# Substitutions in a minibinder against a winged helix-turn-helix regulator

The target was a winged helix-turn-helix transcriptional regulator from Synechococcales.

Target sequence: MDYPASTLRRAQRAMVCSPFQKVLFEVMCDRSISLQTIAGAPGVQHRYTDRELPEPRVESALLWLIQVGVLRREVDGQGLTDSFRLTPLGRQLVAQPASALEGTEPSRIDWLRDTWSRWLRGRL

Starting binder sequence: DDDDFEDMDDEEFEDMLELLAAQLEVEDPHERRILAQFLRAKRQGRAAFERFLRRFKNPIAKFMFREMAKFLNYLRREYRRRRAR

Backbone model:
Amino acid sequence: MDYPASTLRRAQRAMVCSPFQKVLFEVMCDRSISLQTIAGAPGVQHRYTDRELPEPRVESALLWLIQVGVLRREVDGQGLTDSFRLTPLGRQLVAQPASALEGTEPSRIDWLRDTWSRWLRGRL
Amino acid sequence: DDDDFEDMDDEEFEDMLELLAAQLEVEDPHERRILAQFLRAKRQGRAAFERFLRRFKNPIAKFMFREMAKFLNYLRREYRRRRAR
């Protein structure tokens, strides 16, 4: 699939600025992952995060990744679940070279761009 | 303090606003107006900047503007260096 460059840039920036490690996205290529597995001690144990994060903070970060098109919430016969899966866009970004996600700390300007987009543009 | 912008004239203000908007990829007029208010508050001094921050209830937004002020110090130094040449 070919996505606009701005779409790829926004989504990649959001992934890099997220609290989630690349291993989370790699596992998500194979299955959906629940909020409860990512938050708290389980998240650190699986190396999905570097530190324990409360569920509300994890969910907020996951919802932002949905909004930029990286993730979607899993749906079953009972409705929306607490599990999240990669979109085709997300799969493409995970497949890209390591400079996309691996070991990269966001630059100050990338963090400002992502935070502006997430917290001001979406809440104005 | 060294992040005081009270000596910024109107020409520098407009140039810095355009540089900041370009760096943040901000094109929406309403968002550009918020950036102008931020920069104006920084130019007026610390008390005005703290009043500007109080408009935002979200602590993440306040933290972002404080980090943006640090980035602005860097941008201003580069701007002044170019103008000196």

All structures and binding effects described here were computed by a prediction model, and none was measured in a laboratory.

## 1. L24D and E31M

In the starting design, Leu24 of helix 1 lay against the target's Leu112. Glu31 of helix 2 rested on the target's Trp116 and Arg121, with a hydrogen bond to the former and a salt bridge to the latter. With L24D and E31M, predicted affinity decreased sharply, and no reliable complex emerged. Burying a carboxylate beside a leucine and removing the polar bonds of Glu31 could each have been costly.

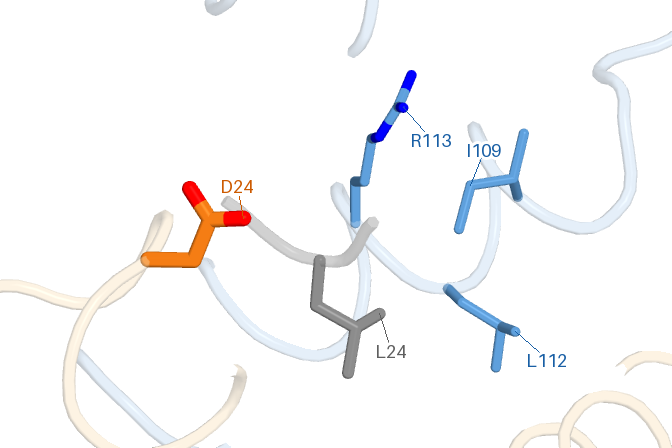
L24D overlaid on the earlier design's pose, with the old side chain in gray, the new one in orange and target residues Ile109, Leu112 and Arg113 in blue. The close-ups each come from a single predicted structure, whose polar contacts are dashed; a bond that most other predictions lack is treated as absent in the text.

## 2. L24Y, H30Y and F63W

The substitutions L24Y, H30Y and F63W enlarged side chains that touched the target's Leu112, Leu124 and Trp111, respectively. This variant was far less likely to bind, by the model, and could not be placed with confidence. One or more of the rings may have been too bulky, although there were no dependable contacts to show which.

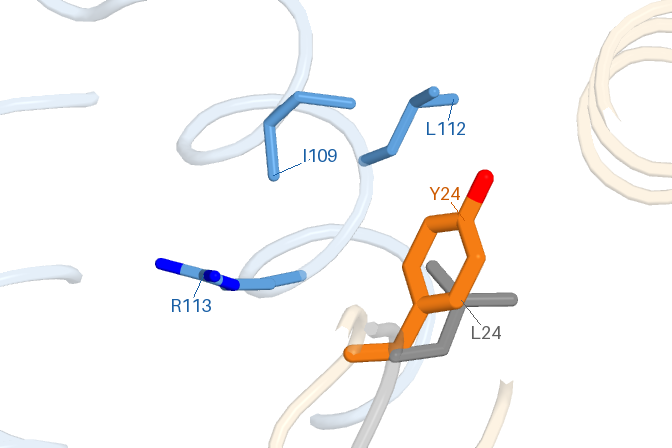
L24Y, shown with target residues Ile109, Leu112 and Arg113.

## 3. M68L

Met68, in the binder's helix 4, leaned on the target's Trp116. M68L left predicted affinity essentially unchanged, so the starting sequence remained the working design. The leucine touched the target's Leu112 instead, while binder Leu24 picked up Trp116. Hydrophobic contact seemed to have been redistributed with little net gain.

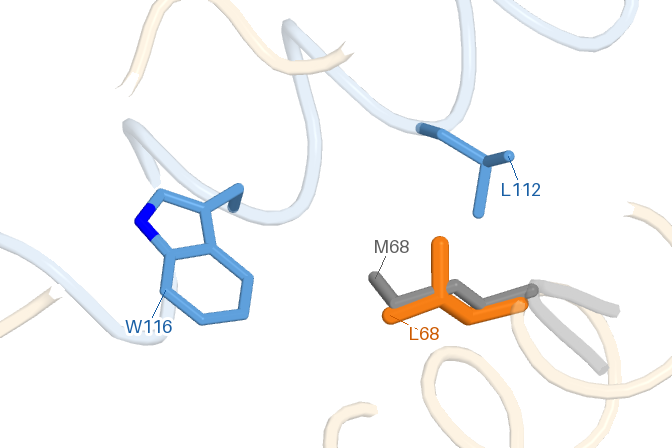
M68L beside Leu112 and Trp116 of the target.

## 4. E25W and H30M

E25W replaced a loop glutamate that formed salt bridges with the target's Arg13 and Arg113, and H30M replaced the helix 2 histidine lying against target Leu124. The result was expected to be a much weaker binder, and its position on the target was uncertain. Lost charge pairing was a plausible cause, though the methionine may have contributed.

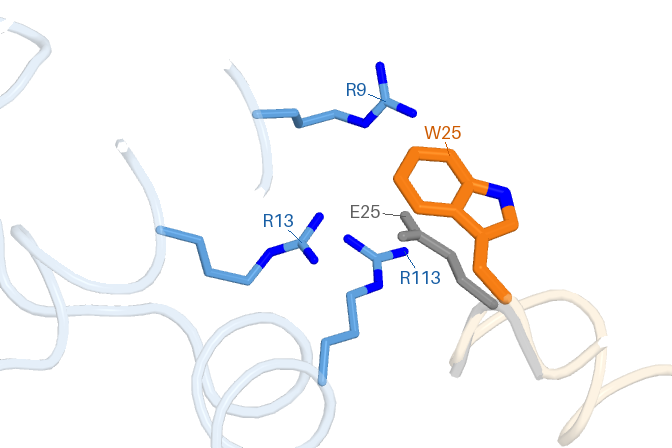
E25W superimposed on the earlier design's pose, with target residues Arg9, Arg13 and Arg113.

## 5. I60D

Ile60 of the binder's helix 4 sat against the target's Trp119. With I60D, the design was about as likely to bind as before, by the model, and the substitution was not kept. The aspartate still touched Trp119 and added a salt bridge to target Arg57. That bridge may only have offset the loss of hydrophobic surface and the cost of stripping water from the charges.

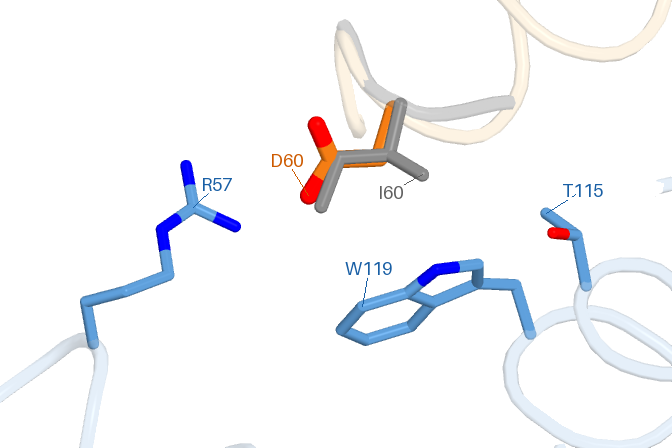
I60D with the target's Arg57, Thr115 and Trp119.

## 6. V26I and M68L

This variant combined V26I, in the loop after helix 1, with M68L. Both original residues contacted the target's Trp116. Predicted affinity increased, and the pair entered the working design.

Ile26 stayed on Trp116, Leu68 again shifted to target Leu112, and binder Leu24 gained Trp116, while binder Phe71 lost touch with target Arg108. Since M68L alone had made little difference, the gain probably depended on the larger isoleucine filling space beside the tryptophan, either by itself or in concert with Leu68.

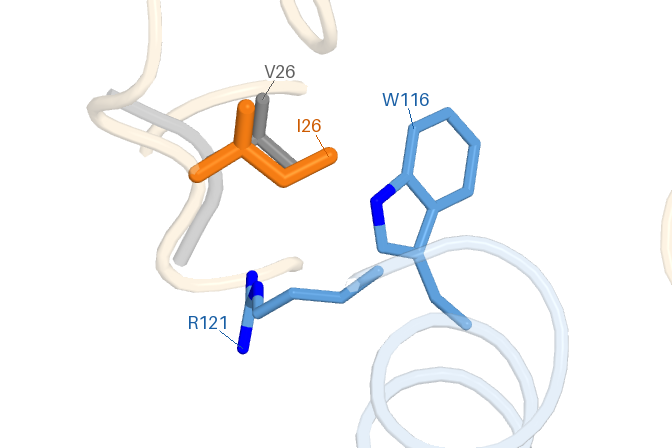
V26I next to target residues Trp116 and Arg121.

## 7. A61V

Ala61 in helix 4 only grazed the target's Leu120. A61V was predicted to boost binding and was carried forward. The valine reached the target's Trp119, suggesting that its extra methyl groups covered a part of the indole ring that alanine was too short to meet.

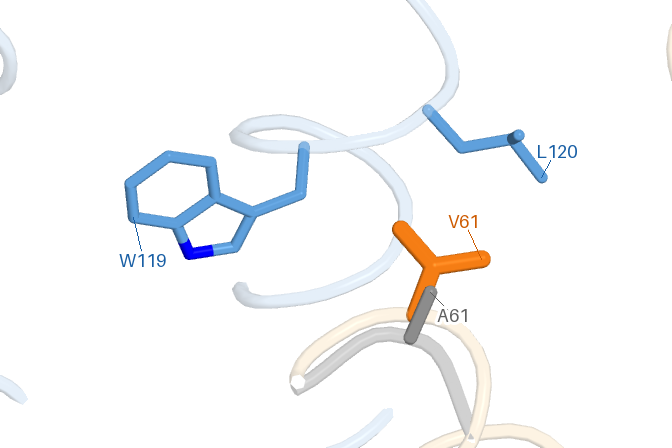
A61V with Trp119 and Leu120 of the target.

## 8. E25K, I26M and F65N

E25K reversed the charge facing the target's Arg13 and Arg113, I26M altered the loop contact with target Trp116, and F65N removed a helix 4 ring that rested on target Trp116 and Leu120. Predicted affinity decreased steeply, and the model found no convincing bound arrangement. Lysine would be expected to repel the arginines, and asparagine is a poor substitute for phenylalanine on a greasy surface, but the individual effects could not be separated.

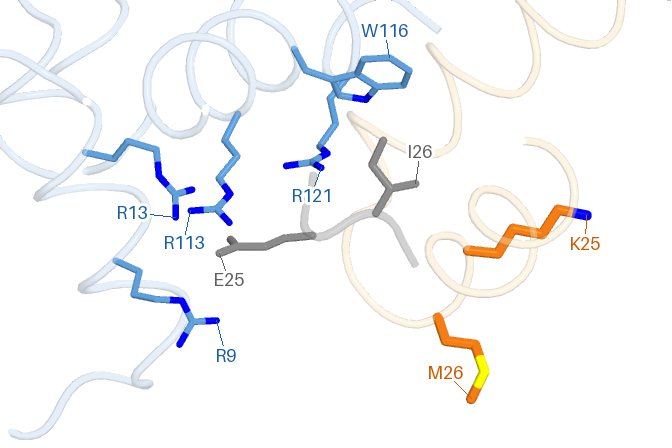
E25K and I26M laid over the earlier design's pose, with target residues Arg9, Arg13, Arg113, Trp116 and Arg121.

## 9. E6S, E67V and Y74E

Of the residues changed by E6S, E67V and Y74E, only Glu67 in helix 4 had a steady partner, the target's Trp111. Glu6 lay in a loop near the binder's N terminus, and Tyr74 farther along helix 4. The variant was expected to be a stronger binder and became the working design.

Val67 nestled among the target's Arg108, Trp111 and Leu112, and Glu74 formed a salt bridge with Arg108. Ser6 made no lasting contact. Placing a nonpolar residue on the hydrophobic patch and an acid near the arginine made chemical sense, though neither was tested alone.

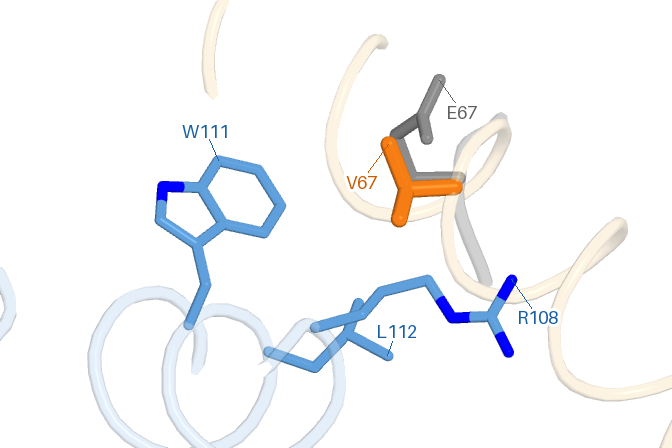
E67V among target residues Arg108, Trp111 and Leu112.

## 10. E25F and K70H

By now binder Glu25 paired with the target's Arg9 as well as Arg13 and Arg113, whereas Lys70 in helix 4 merely brushed target Arg108. E25F and K70H together were predicted to diminish binding severely. No trustworthy complex was obtained. Losing the acid within the arginine cluster seemed the likelier cause, given how little contact Lys70 had made.

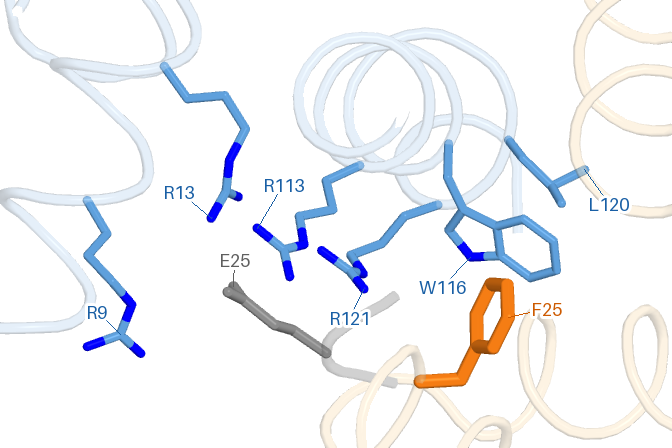
E25F placed on the earlier design's pose, with the target's Arg9, Arg13, Arg113, Trp116, Leu120 and Arg121.

## 11. L35V, V61A and L68F

L35V shortened a helix 2 residue on the target's Trp116, V61A trimmed the valine on target Trp119, and L68F enlarged the leucine on target Leu112. By the model, this combination was much less likely to bind.

Val35 kept Trp116, Ala61 only skimmed target Leu120, and Phe68 spread across Leu112, Trp116 and Leu120. Elsewhere, binder Phe63 lost target Trp111, binder Met64 lost Trp116, and binder Phe56 slid from Leu120 to target Leu124. The new ring may have displaced its neighbors, on top of the reversal of the favorable A61V.

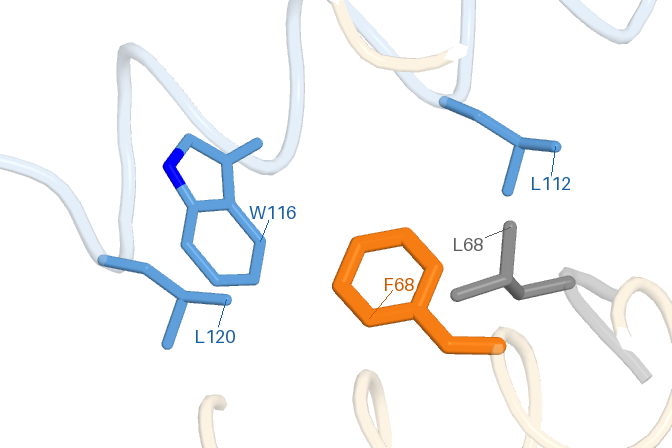
L68F with target residues Leu112, Trp116 and Leu120.

## 12. I26V and L35Y

Binder Ile26 and Leu35 both bordered the target's Trp116. With I26V and L35Y, predicted affinity decreased greatly, and the binder had no well-defined placement. Returning to valine probably gave up an earlier gain, and tyrosine may have been too large or too polar for the space beside the tryptophan.

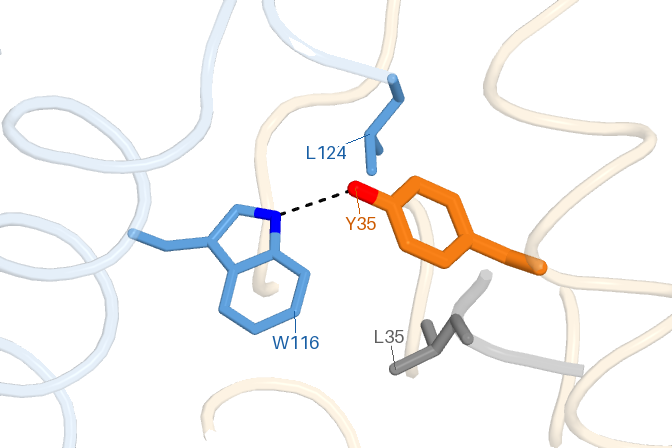
L35Y near the target's Trp116 and Leu124.

## 13. I60N and F71Y

I60N changed the helix 4 residue touching the target's Trp119, and F71Y added a hydroxyl to a ring that by this stage lay against target Arg108, Ile109 and Leu112. The variant was expected to be neither a stronger nor a weaker binder, and the working design stood. Both new residues kept the same partners. As with I60D, position 60 accepted a polar side chain, perhaps because it was partly exposed to solvent.

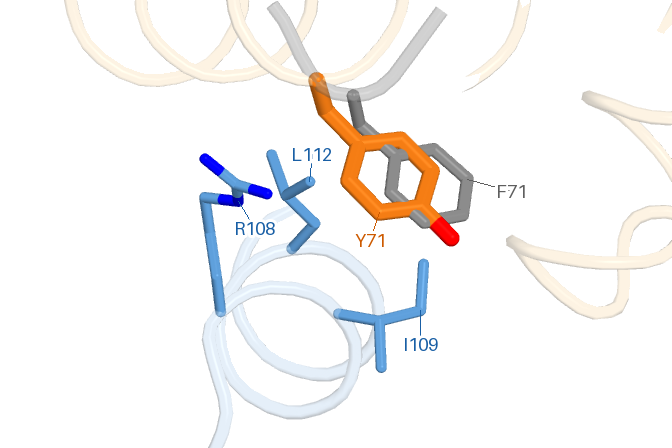
F71Y alongside target residues Arg108, Ile109 and Leu112.

## 14. I26T and L68R

Binder Ile26 and Leu68 made nonpolar contacts with the target's Trp116 and Leu112, respectively. I26T and L68R were predicted to diminish binding drastically, and the model could not settle on a complex. Both brought polar groups onto a hydrophobic surface, and the arginine may have been especially hard to bury against an already basic target helix.

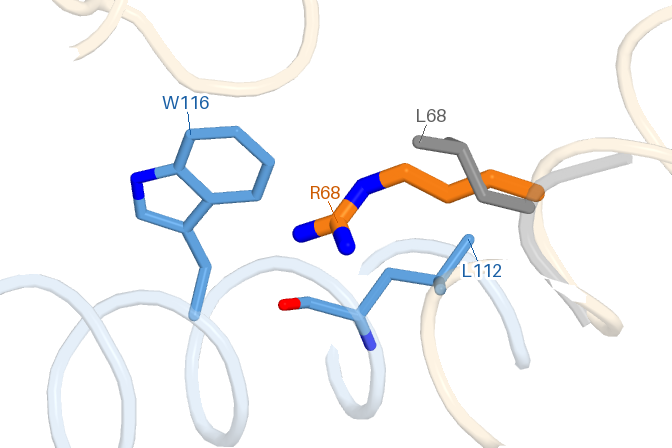
L68R overlaid on the earlier design's pose, with Leu112 and Trp116 of the target.

## 15. E31A and M64V

E31A removed the glutamate that bonded to the target's Trp116 and Arg121 and now also touched its Leu124. M64V shortened a helix 4 side chain spanning target Trp111, Thr115 and Trp116. A far weaker binder was expected.

Ala31 retained only a nonpolar contact with Trp116, and Val64 no longer reached that ring. Binder Val61 moved from target Trp119 to Leu120, binder Phe56 moved from Leu120 to Leu124, and binder Phe71 lost target Arg108. Both substitutions loosened the enclosure of Trp116, which could account for the result.

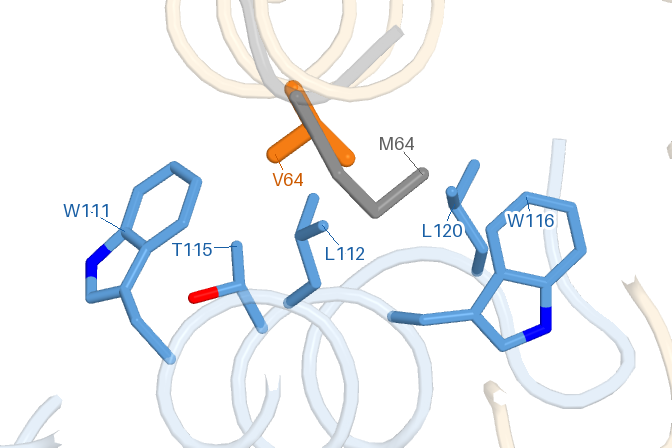
M64V with target residues Trp111, Leu112, Thr115, Trp116 and Leu120.

## 16. E25W, L35I and V67L

E25W replaced the acid paired with the target's Arg9, Arg13 and Arg113. L35I reshaped a contact with target Trp116, and V67L lengthened the residue among target Arg108, Trp111 and Leu112. Predicted affinity decreased by a wide margin.

Trp25 lay against the same arginines without the salt bridges, while Ile35 and Leu67 kept their predecessors' partners. Binder Leu24 gained Arg113, and binder Phe71 lost Arg108. An aromatic ring apparently could not stand in for charge pairing, although the other changes in shape may also have mattered.

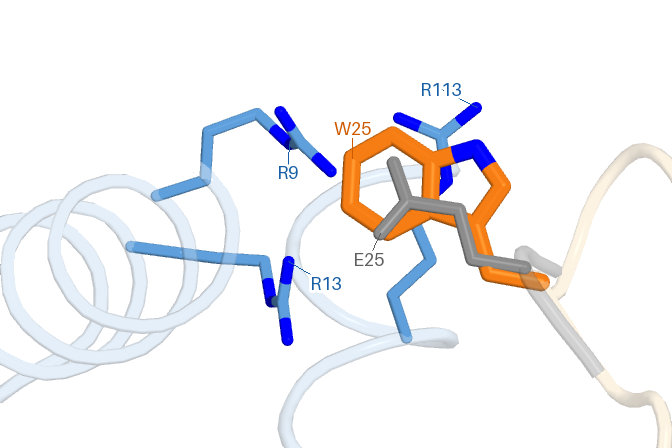
E25W with the target's Arg9, Arg13 and Arg113.

## 17. Q23E, M64F and F71Y

Q23E altered a helix 1 residue that made a backbone hydrogen bond with the target's Arg113. M64F replaced the methionine on target Trp111, Thr115 and Trp116, and F71Y again modified the ring on target Arg108, Ile109 and Leu112. Predicted affinity stayed about level, and none of these was kept.

Glu23 preserved the backbone bond, and Tyr71 held the same partners. Phe64 additionally reached target Leu112 and Leu120, but binder Leu24 lost Trp116, binder Phe56 lost Leu120, and binder Val61 traded target Trp119 for Leu120. The gains and losses may simply have cancelled.

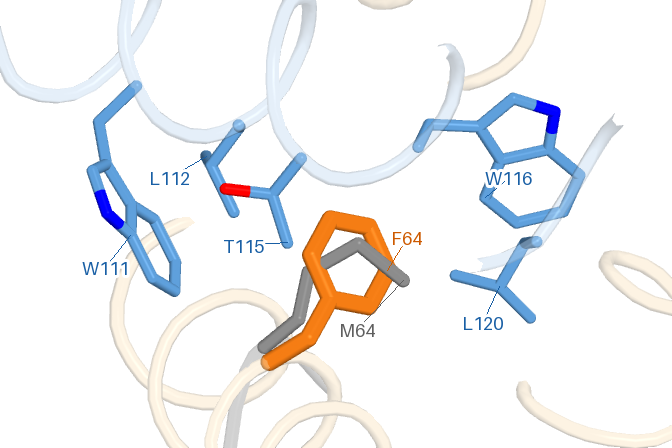
M64F amid target residues Trp111, Leu112, Thr115, Trp116 and Leu120.

## The final design

The best design overall was variant 9, which carried E6S, V26I, A61V, E67V, M68L and Y74E. Its predicted affinity was far higher than that of the starting design, and its interface was modelled with confidence.

Final binder sequence: DDDDFSDMDDEEFEDMLELLAAQLEIEDPHERRILAQFLRAKRQGRAAFERFLRRFKNPIVKFMFRVLAKFLNELRREYRRRRAR

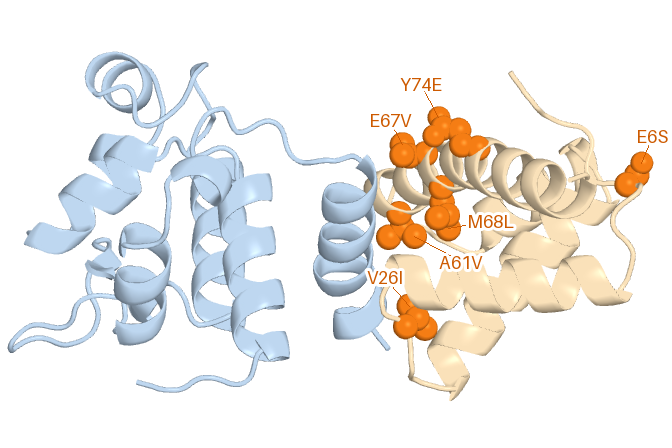
The whole final complex, with the target in pale blue, the binder in pale orange and side chains that differ from the start as orange spheres.

## What this target wants from a binder

The predictions favored a close hydrophobic fit along the target's helical stretch from Arg108 to Arg121, centered on Trp116. The binder surrounded that ring with Leu24, Ile26, Ile34, Leu35, Met64 and Phe65. Modest aliphatic side chains suited the flanks, with Val61 on the target's Trp119 and Val67 and Leu68 on its Leu112, while binder Phe56, Phe63 and Phe71 extended the cover.

Around this core, the predictions favored acids facing the target's arginines: Glu25 for Arg9, Arg13 and Arg113, Glu31 for Arg121, and Glu74 for Arg108. Every variant that replaced Glu25 or Glu31 fared far worse, though always with other substitutions present.

With the same caveat, the model argued against charge at binder positions 24 and 68, polar residues at 26 and 65, aromatic rings at 24, 35 and 68, and a shorter side chain at 64. Polar residues at 60 and tyrosine at 71 were tolerated, as was phenylalanine at 64 in one combination, but extra contacts alone did not reliably increase predicted affinity.